Our target is an Imm10 family immunity protein from Enterobacterales.

Target sequence: MSDMESVVRFSANFINCYTEDDVPVIGIGDDPNEPEHYIIISQFIDIDESIDESIGFQGHFFDAEVSNAISKLELNKNQLLINIKSDKMEKIKAHKIHIKIDVSKEKFQLLIEYIQNIFSQSTVVIEITNT

Starting minibinder sequence: MSEVAEMVLEELLKEFEEFEESDNVYDYPKFIYRFKRLMRKFKKELSEEEIEILYEVFEELEKKLVRLYRERRKR

Co-folded model of the target and the binder:
Amino acid sequence: MSDMESVVRFSANFINCYTEDDVPVIGIGDDPNEPEHYIIISQFIDIDESIDESIGFQGHFFDAEVSNAISKLELNKNQLLINIKSDKMEKIKAHKIHIKIDVSKEKFQLLIEYIQNIFSQSTVVIEITNT
Amino acid sequence: MSEVAEMVLEELLKEFEEFEESDNVYDYPKFIYRFKRLMRKFKKELSEEEIEILYEVFEELEKKLVRLYRERRKR
């Protein structure tokens, strides 16, 4: 069996970006109410922790939020690619997430805004094209 | 456990029941950051042992929420 089959792939037709109590949250999935496949990225800033540690990652393929999990995020008009840090791959059970995105231009622009907001002061490599 | 630790635990269990009923997985970050805020608020009134216990309970409940969500999806 391939030990490299830890790539998670799915299609998403739903994006929900919200901020509550100064916590921005990005939800991406295949249904607005009961997704089978989803990820969630959120940022809870604590004055004693780095910005990288403030960024939490959840997904349908693992059981609990993992902080400081993302090394690189690439976004273009129909795809989101996320690379996972090597020391977090065992907990997340993936090294790469590949999401095909099919949402309105308005939702796509909101996603760009939230990604830039959450990751701007982090060490995560961000590549956004075709904006 | 101290009275403060028991109060934090009771609030954590109350929040778990709320999210257990909700089924909206996109809201699960709220369960997480509300607990982190609660711990930050009472950090100085809790021993290191109490903090470890509360986080262990939280982690078990977090995993349980996700597992329950998956089980409902299978049905």

Every structure and every change in binding here is a computer prediction, with nothing measured.

Our first trial is R67H+R73K, on the binder's third helix. R67 forms a salt bridge with the target's D63, while R73 pairs with the target's E34, hydrogen-bonds to its backbone and lies against P35 and E36. One would expect this variant to bind about as tightly as the starting design, which remains our working design. H67 finds no steady partner and K73 only rests against E34, so these salt bridges look dispensable.

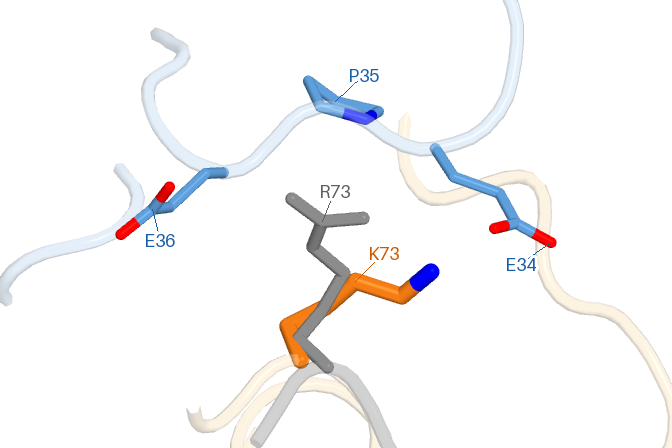
R73K beside the target's E34, P35 and E36, with the old side chain gray, the new one orange and target residues blue. Only one of the repeated predictions is pictured each time, with dashes for its possible hydrogen bonds; the text goes by what most predictions agree on, which may be fewer bonds.

Next is E62M, on the same helix. The binder's E62 sits against the target's A64 and hydrogen-bonds to the backbone of E65. Per the model, binding drops sharply. M62 only grazes the target's Q58, and the binder's K36 and R67 lose their salt bridges. Methionine has no comparable polar tip, so the lost backbone bond is a likely cause.

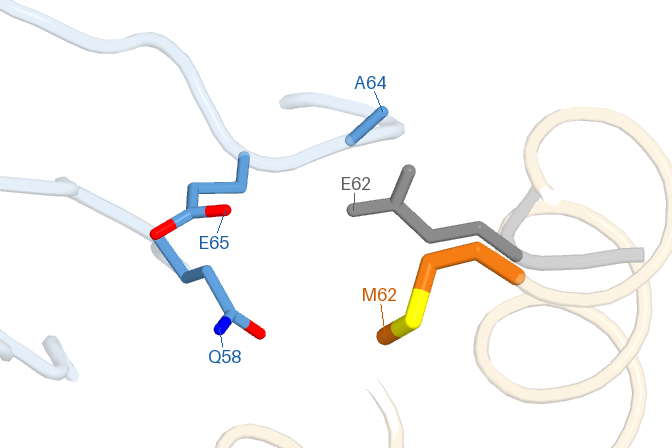
E62M with the target's Q58, A64 and E65.

Trial 3 takes us to the second helix with P29D+R37Y. P29 nestles against the target's V25 and I40, and R37 touches F44 and hydrogen-bonds to the backbone of D21. With both mutations in place, the predicted binding falls far below the working design's. Y37 keeps the arginine's contacts. D29 adds a hydrogen bond to the target's S42, but puts a negative charge against hydrophobic residues and near E65. That makes D29 the likelier culprit, though the pair cannot prove it.

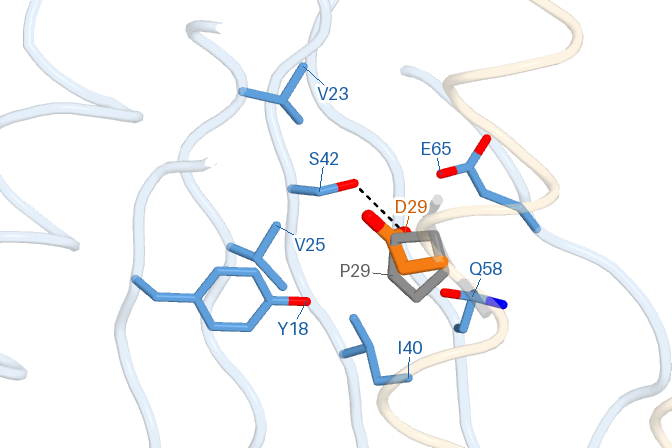
P29D among the target's Y18, V23, V25, I40, S42, Q58 and E65.

Now take R37E alone, reversing the charge of the binder residue that meets the target's D21 and F44. The predicted affinity shows no real departure from the working design. E37 gives up the hydrogen bond but still lies against F44, suggesting that neither the bond nor the positive charge is essential.

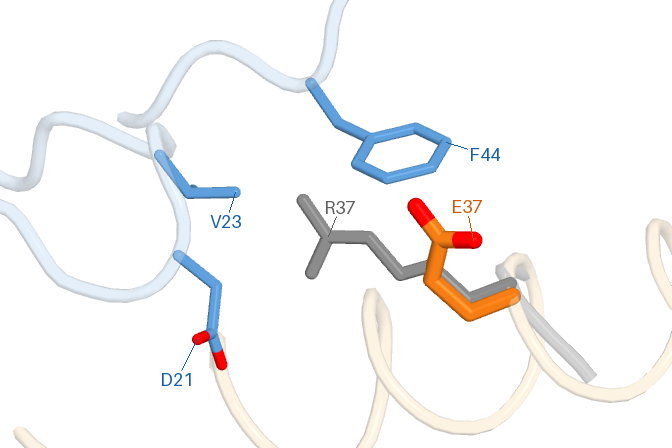
R37E near the target's D21, V23 and F44.

Trial 5, P29M, replaces the proline resting on the target's V25 and I40 with a longer hydrophobic side chain. In the prediction, the change seems to hurt. M29 keeps both contacts and reaches S42, while the binder's Y26 loses its backbone hydrogen bond to the target's Y18. Proline's compact shape may matter more than hydrophobicity alone.

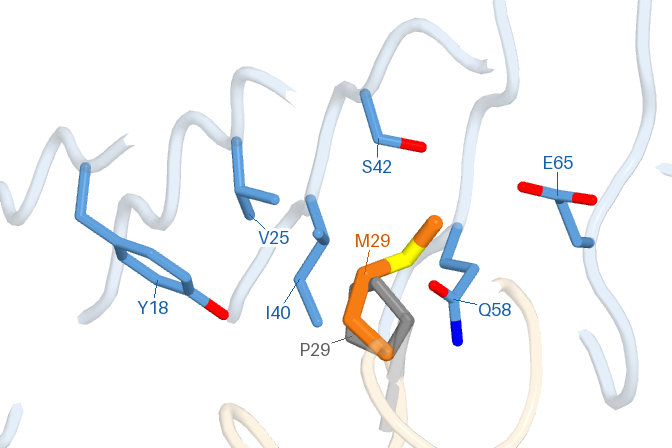
P29M with the target's Y18, V25, I40, S42, Q58 and E65.

Y33N+V66A shrinks a side chain on each of these helices. Y33 covers the target's V23 and F44, and V66 touches D63. We would expect binding just about as tight as the working design's. The smaller residues reach the same partners, so the bulk seems optional. The binder's R70 also loses its hydrogen bonds to the backbone of the target's H60 and F62, at no apparent net cost.

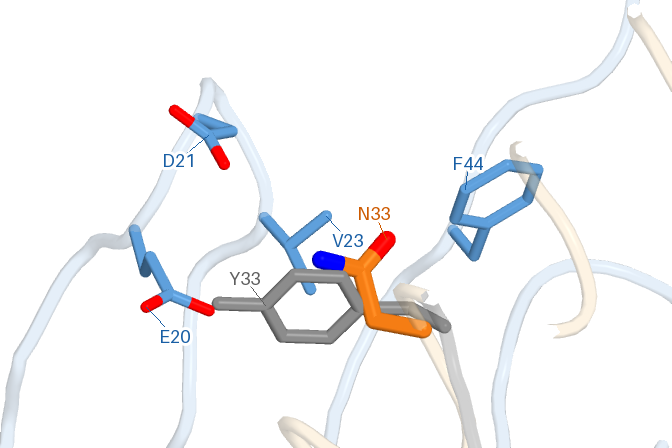
Y33N beside the target's E20, D21, V23 and F44.

Trial 7 is E62Q+R73K. E62 holds the target's A64 and the E65 backbone, and R73 spans E34 through E36. Modelled binding moves neither up nor down to speak of. K73 retains the bonds to E34, and Q62 preserves the glutamate's contacts. Set beside the methionine result, this suggests that position 62 needs hydrogen bonding more than charge.

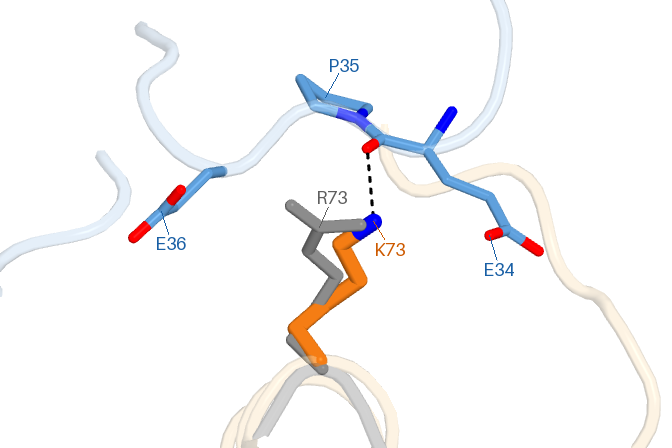
R73K next to the target's E34, P35 and E36.

Then comes Y26W, near the start of the second helix. The tyrosine lies against the target's F14, G27, P32 and P35, with hydrogen bonds involving Y18 and the D31 backbone. With tryptophan in place, the binder is predicted to outbind the working design, and this variant takes over that role. W26 extends to the target's I28, G29, Y38 and I40 and hydrogen-bonds to the backbone of D31 and P32. Glycines leave room on a strand's surface, and the larger ring probably fills it better while still offering a hydrogen-bond donor.

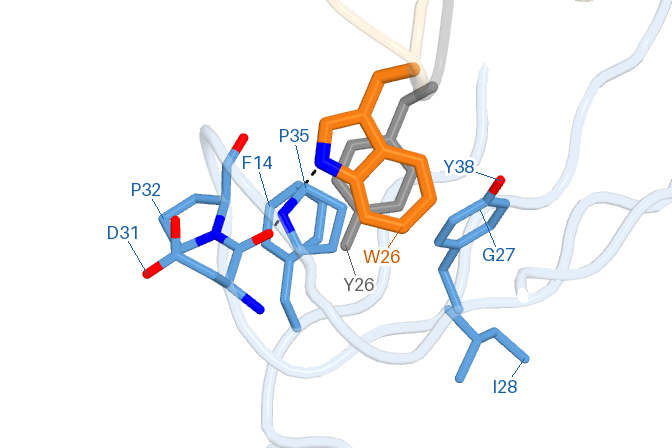
Y26W amid the target's F14, G27, I28, D31, P32, P35 and Y38.

From this W26 design we try R37K, where the arginine meets the target's F44 and D21 backbone. The affinity forecast is essentially unchanged. K37 stays on F44 and trades the backbone bond for a salt bridge with D21, apparently an even exchange at a tolerant position.

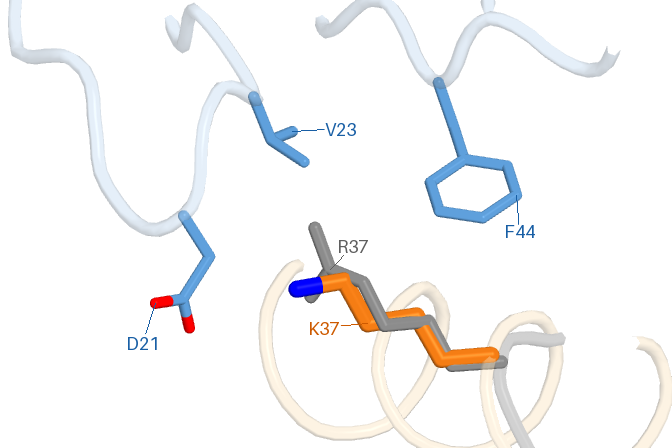
R37K with the target's D21, V23 and F44.

Trial 10 is N24Q+K43R. N24, in a binder loop, only brushes the target's N33, and K43, on the second helix, hardly reaches D48. The pair seems to do nothing to predicted binding. Both replacements remain just as loosely engaged, as you might anticipate for conservative swaps at the rim.

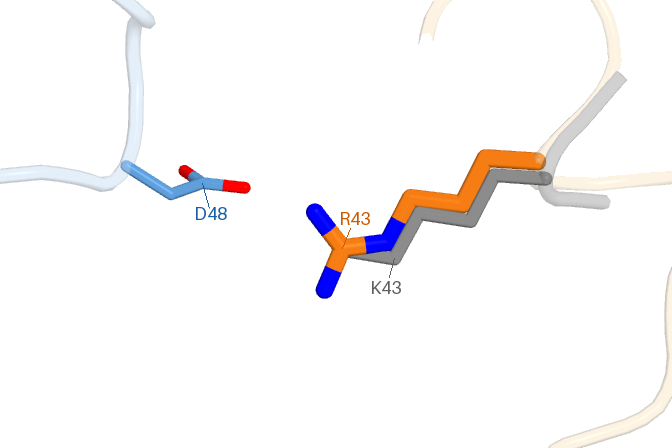
K43R near the target's D48.

I32M+R37V changes two residues on the second helix. I32 contacts the target's Q58 and E65, and R37 contacts D21 and F44. One would expect this variant to bind more weakly than the working design. M32 loses Q58 and V37 loses D21. The binder's P29 also slips off the target's V25, and K36 loses its salt bridge to E65. The helix may sit less well, but we cannot assign that to either mutation.

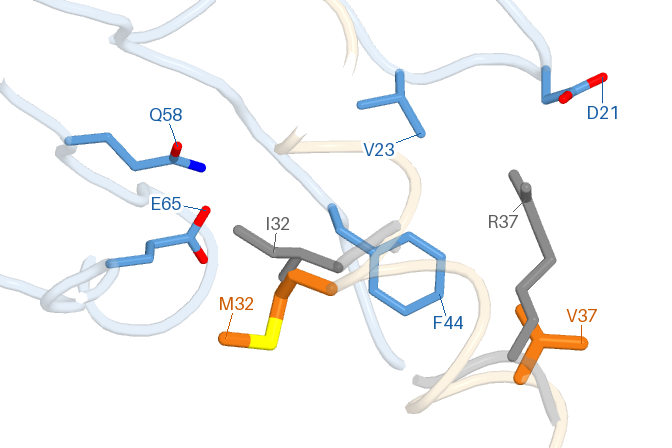
I32M and R37V with the target's D21, V23, F44, Q58 and E65.

Trial 12 is Y33Q+R37F. In the working design, both old residues hydrogen-bond to the target's D21 and touch F44, with Y33 also on V23. Per the model, binding holds level. The bonds to D21 disappear, but Q33 still covers V23 and F44, and F37 leans on D21 and F44. Covering this patch appears to be enough.

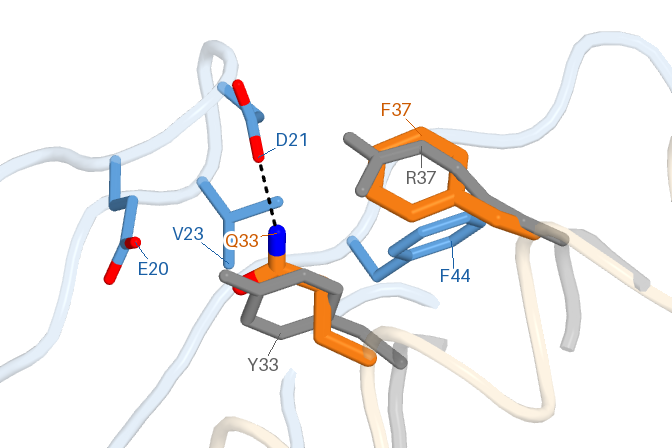
Y33Q and R37F beside the target's E20, D21, V23 and F44.

In D23P+V66A, the binder's loop residue D23 has no lasting partner, and V66 rests on the target's D63. So mutated, the binder appears in the model to match the working design. P23 stays clear of the target and A66 still touches D63. The binder's R37 and K43 pick up salt bridges, with no evident net benefit.

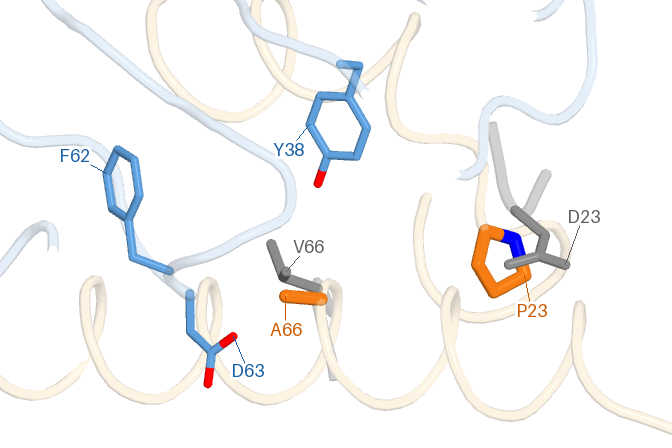
D23P and V66A, with the target's Y38, F62 and D63 drawn.

Trial 14 is P29R+R70S. P29 sits on the target's V25 and I40, while R70, on the third helix, pairs with D63 and bonds to the backbone of H60 and F62. Predicted affinity declines steeply from the working design. R29 leaves V25 and reaches Q58, and S70 loses steady contact altogether. A long, charged residue probably suits the proline's site poorly, but the loss of R70 could contribute too.

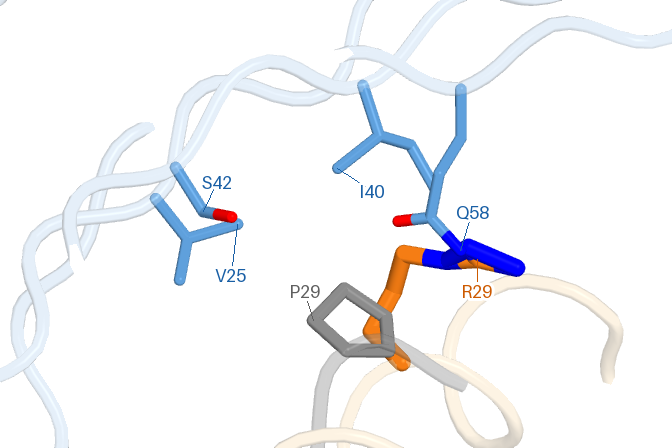
P29R among the target's V25, I40, S42 and Q58.

P29Y, on its own, puts an aromatic ring at that same contact with the target's V25 and I40. The change seems to weaken modelled binding. Y29 gains hydrogen bonds to the target's Y18 and E20 but leaves I40. As with methionine, extra reach apparently fails to make up for the proline's close fit.

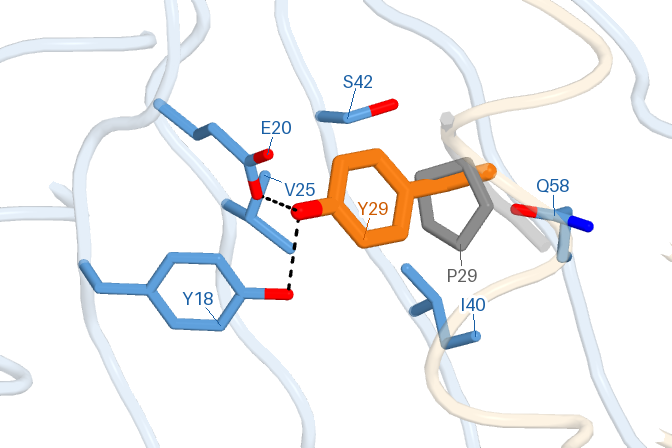
P29Y with the target's Y18, E20, V25, I40, S42 and Q58.

Trial 16, W26L, replaces the ring that stretches from the target's F14 across G27 to Y38. We would expect much weaker binding than the working design's. L26 still touches F14, P35 and I40, but loses the G27–G29 stretch, Y38 and the backbone bonds to D31 and P32. Leucine is hydrophobic, yet it likely lacks the breadth for this site, and its side chain cannot donate a hydrogen bond.

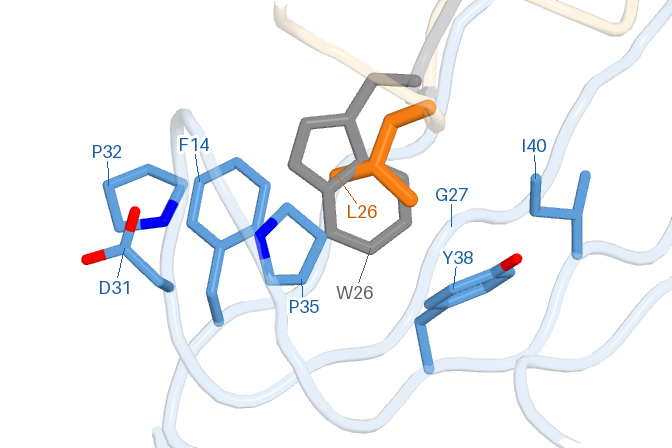
W26L amid the target's F14, G27, D31, P32, P35, Y38 and I40.

Now consider K43R by itself, at the lysine that skims the target's D48. Computed binding stays about where it was. This time R43 forms salt bridges with the target's D46 and D48. Such ion pairs at the rim probably gain little over contact with water.

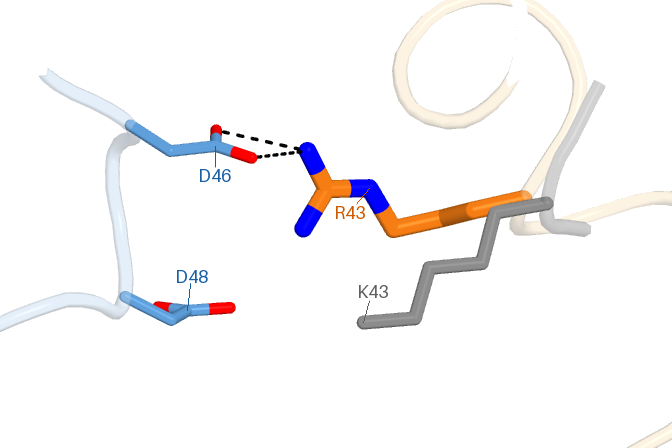
R43, from K43R, beside the target's D46 and D48.

Trial 18, R67N, removes a binder arginine that lies against the target's D63 and pairs with its charge. With asparagine in place, the binder is predicted to keep pace with the working design. N67 scarcely reaches D63, and the binder's R70 loses its salt bridge there as well. Pairing with this aspartate again looks optional.

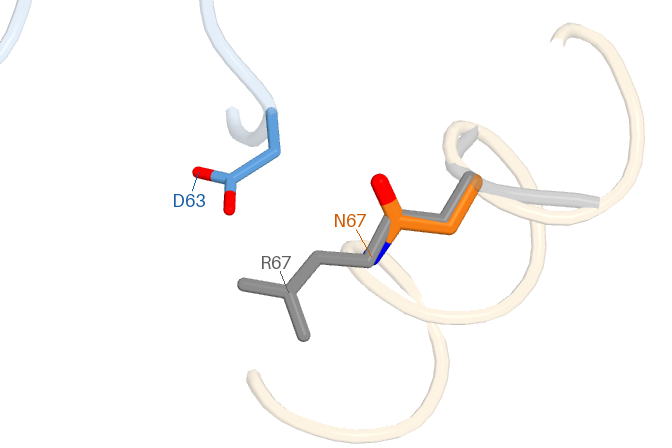
R67N near the target's D63.

Trial 19 is V25P+E62Q. The binder's V25, at the start of the second helix, rests on the target's P35 and Y38, and E62 meets A64 and the E65 backbone. Predicted affinity improves, and this becomes the working design. Both new residues keep their predecessors' partners, so their contacts do not explain the gain. Proline may steady the start of the helix, and glutamine removes a negative charge near an acidic loop. E62Q made no evident difference alongside R73K, but neither mutation is tested alone.

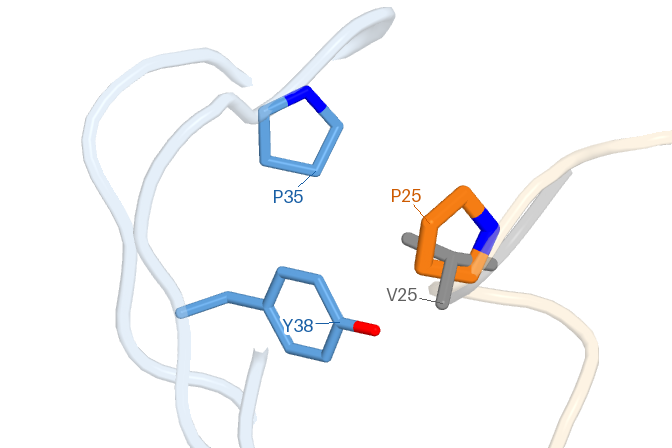
V25P against the target's P35 and Y38.

That design, carrying V25P+Y26W+E62Q, is the best overall. It is predicted to bind far better than the starting design, with a confidently modelled interface.

Final sequence: MSEVAEMVLEELLKEFEEFEESDNPWDYPKFIYRFKRLMRKFKKELSEEEIEILYEVFEELQKKLVRLYRERRKR

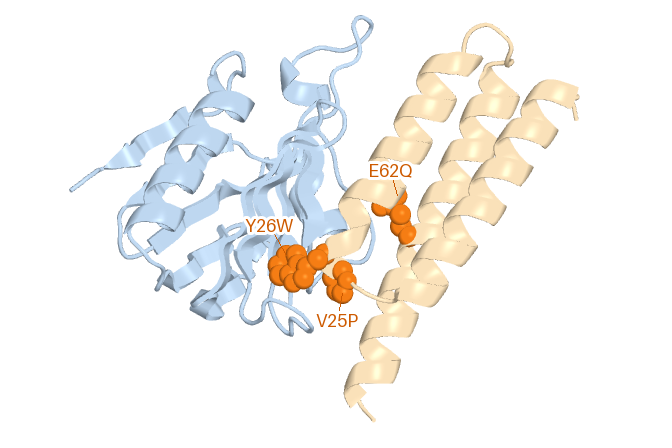
The final complex, with the target pale blue, the binder pale orange and side chains that differ from the start as orange spheres.

So what does this target want? Above all, the predictions favor a broad aromatic side chain at binder position 26, lying over the target's F14, G27–G29, P35, Y38 and I40 and hydrogen-bonding to the nearby loop backbone. Tryptophan does better than tyrosine and far better than leucine. At position 29 they favor compact proline against the target's V25 and I40, since every variant replacing it fares worse. At position 62 they favor a polar side chain that can bond to the target's E65 backbone, either glutamine or glutamate. Proline at 25 is favored together with Q62, and keeping I32 and R70 is prudent, though their individual roles are unresolved.

Binder positions 33 and 37 accept varied side chains over the target's F44, and 43, 66, 67 and 73 tolerate the substitutions tried. Although the target is acidic, adding or removing salt bridges at the rim does little by itself in these models. The things to avoid are a smaller aliphatic residue at 26, bulk or charge at 29, and a side chain at 62 that gives up the backbone hydrogen bond.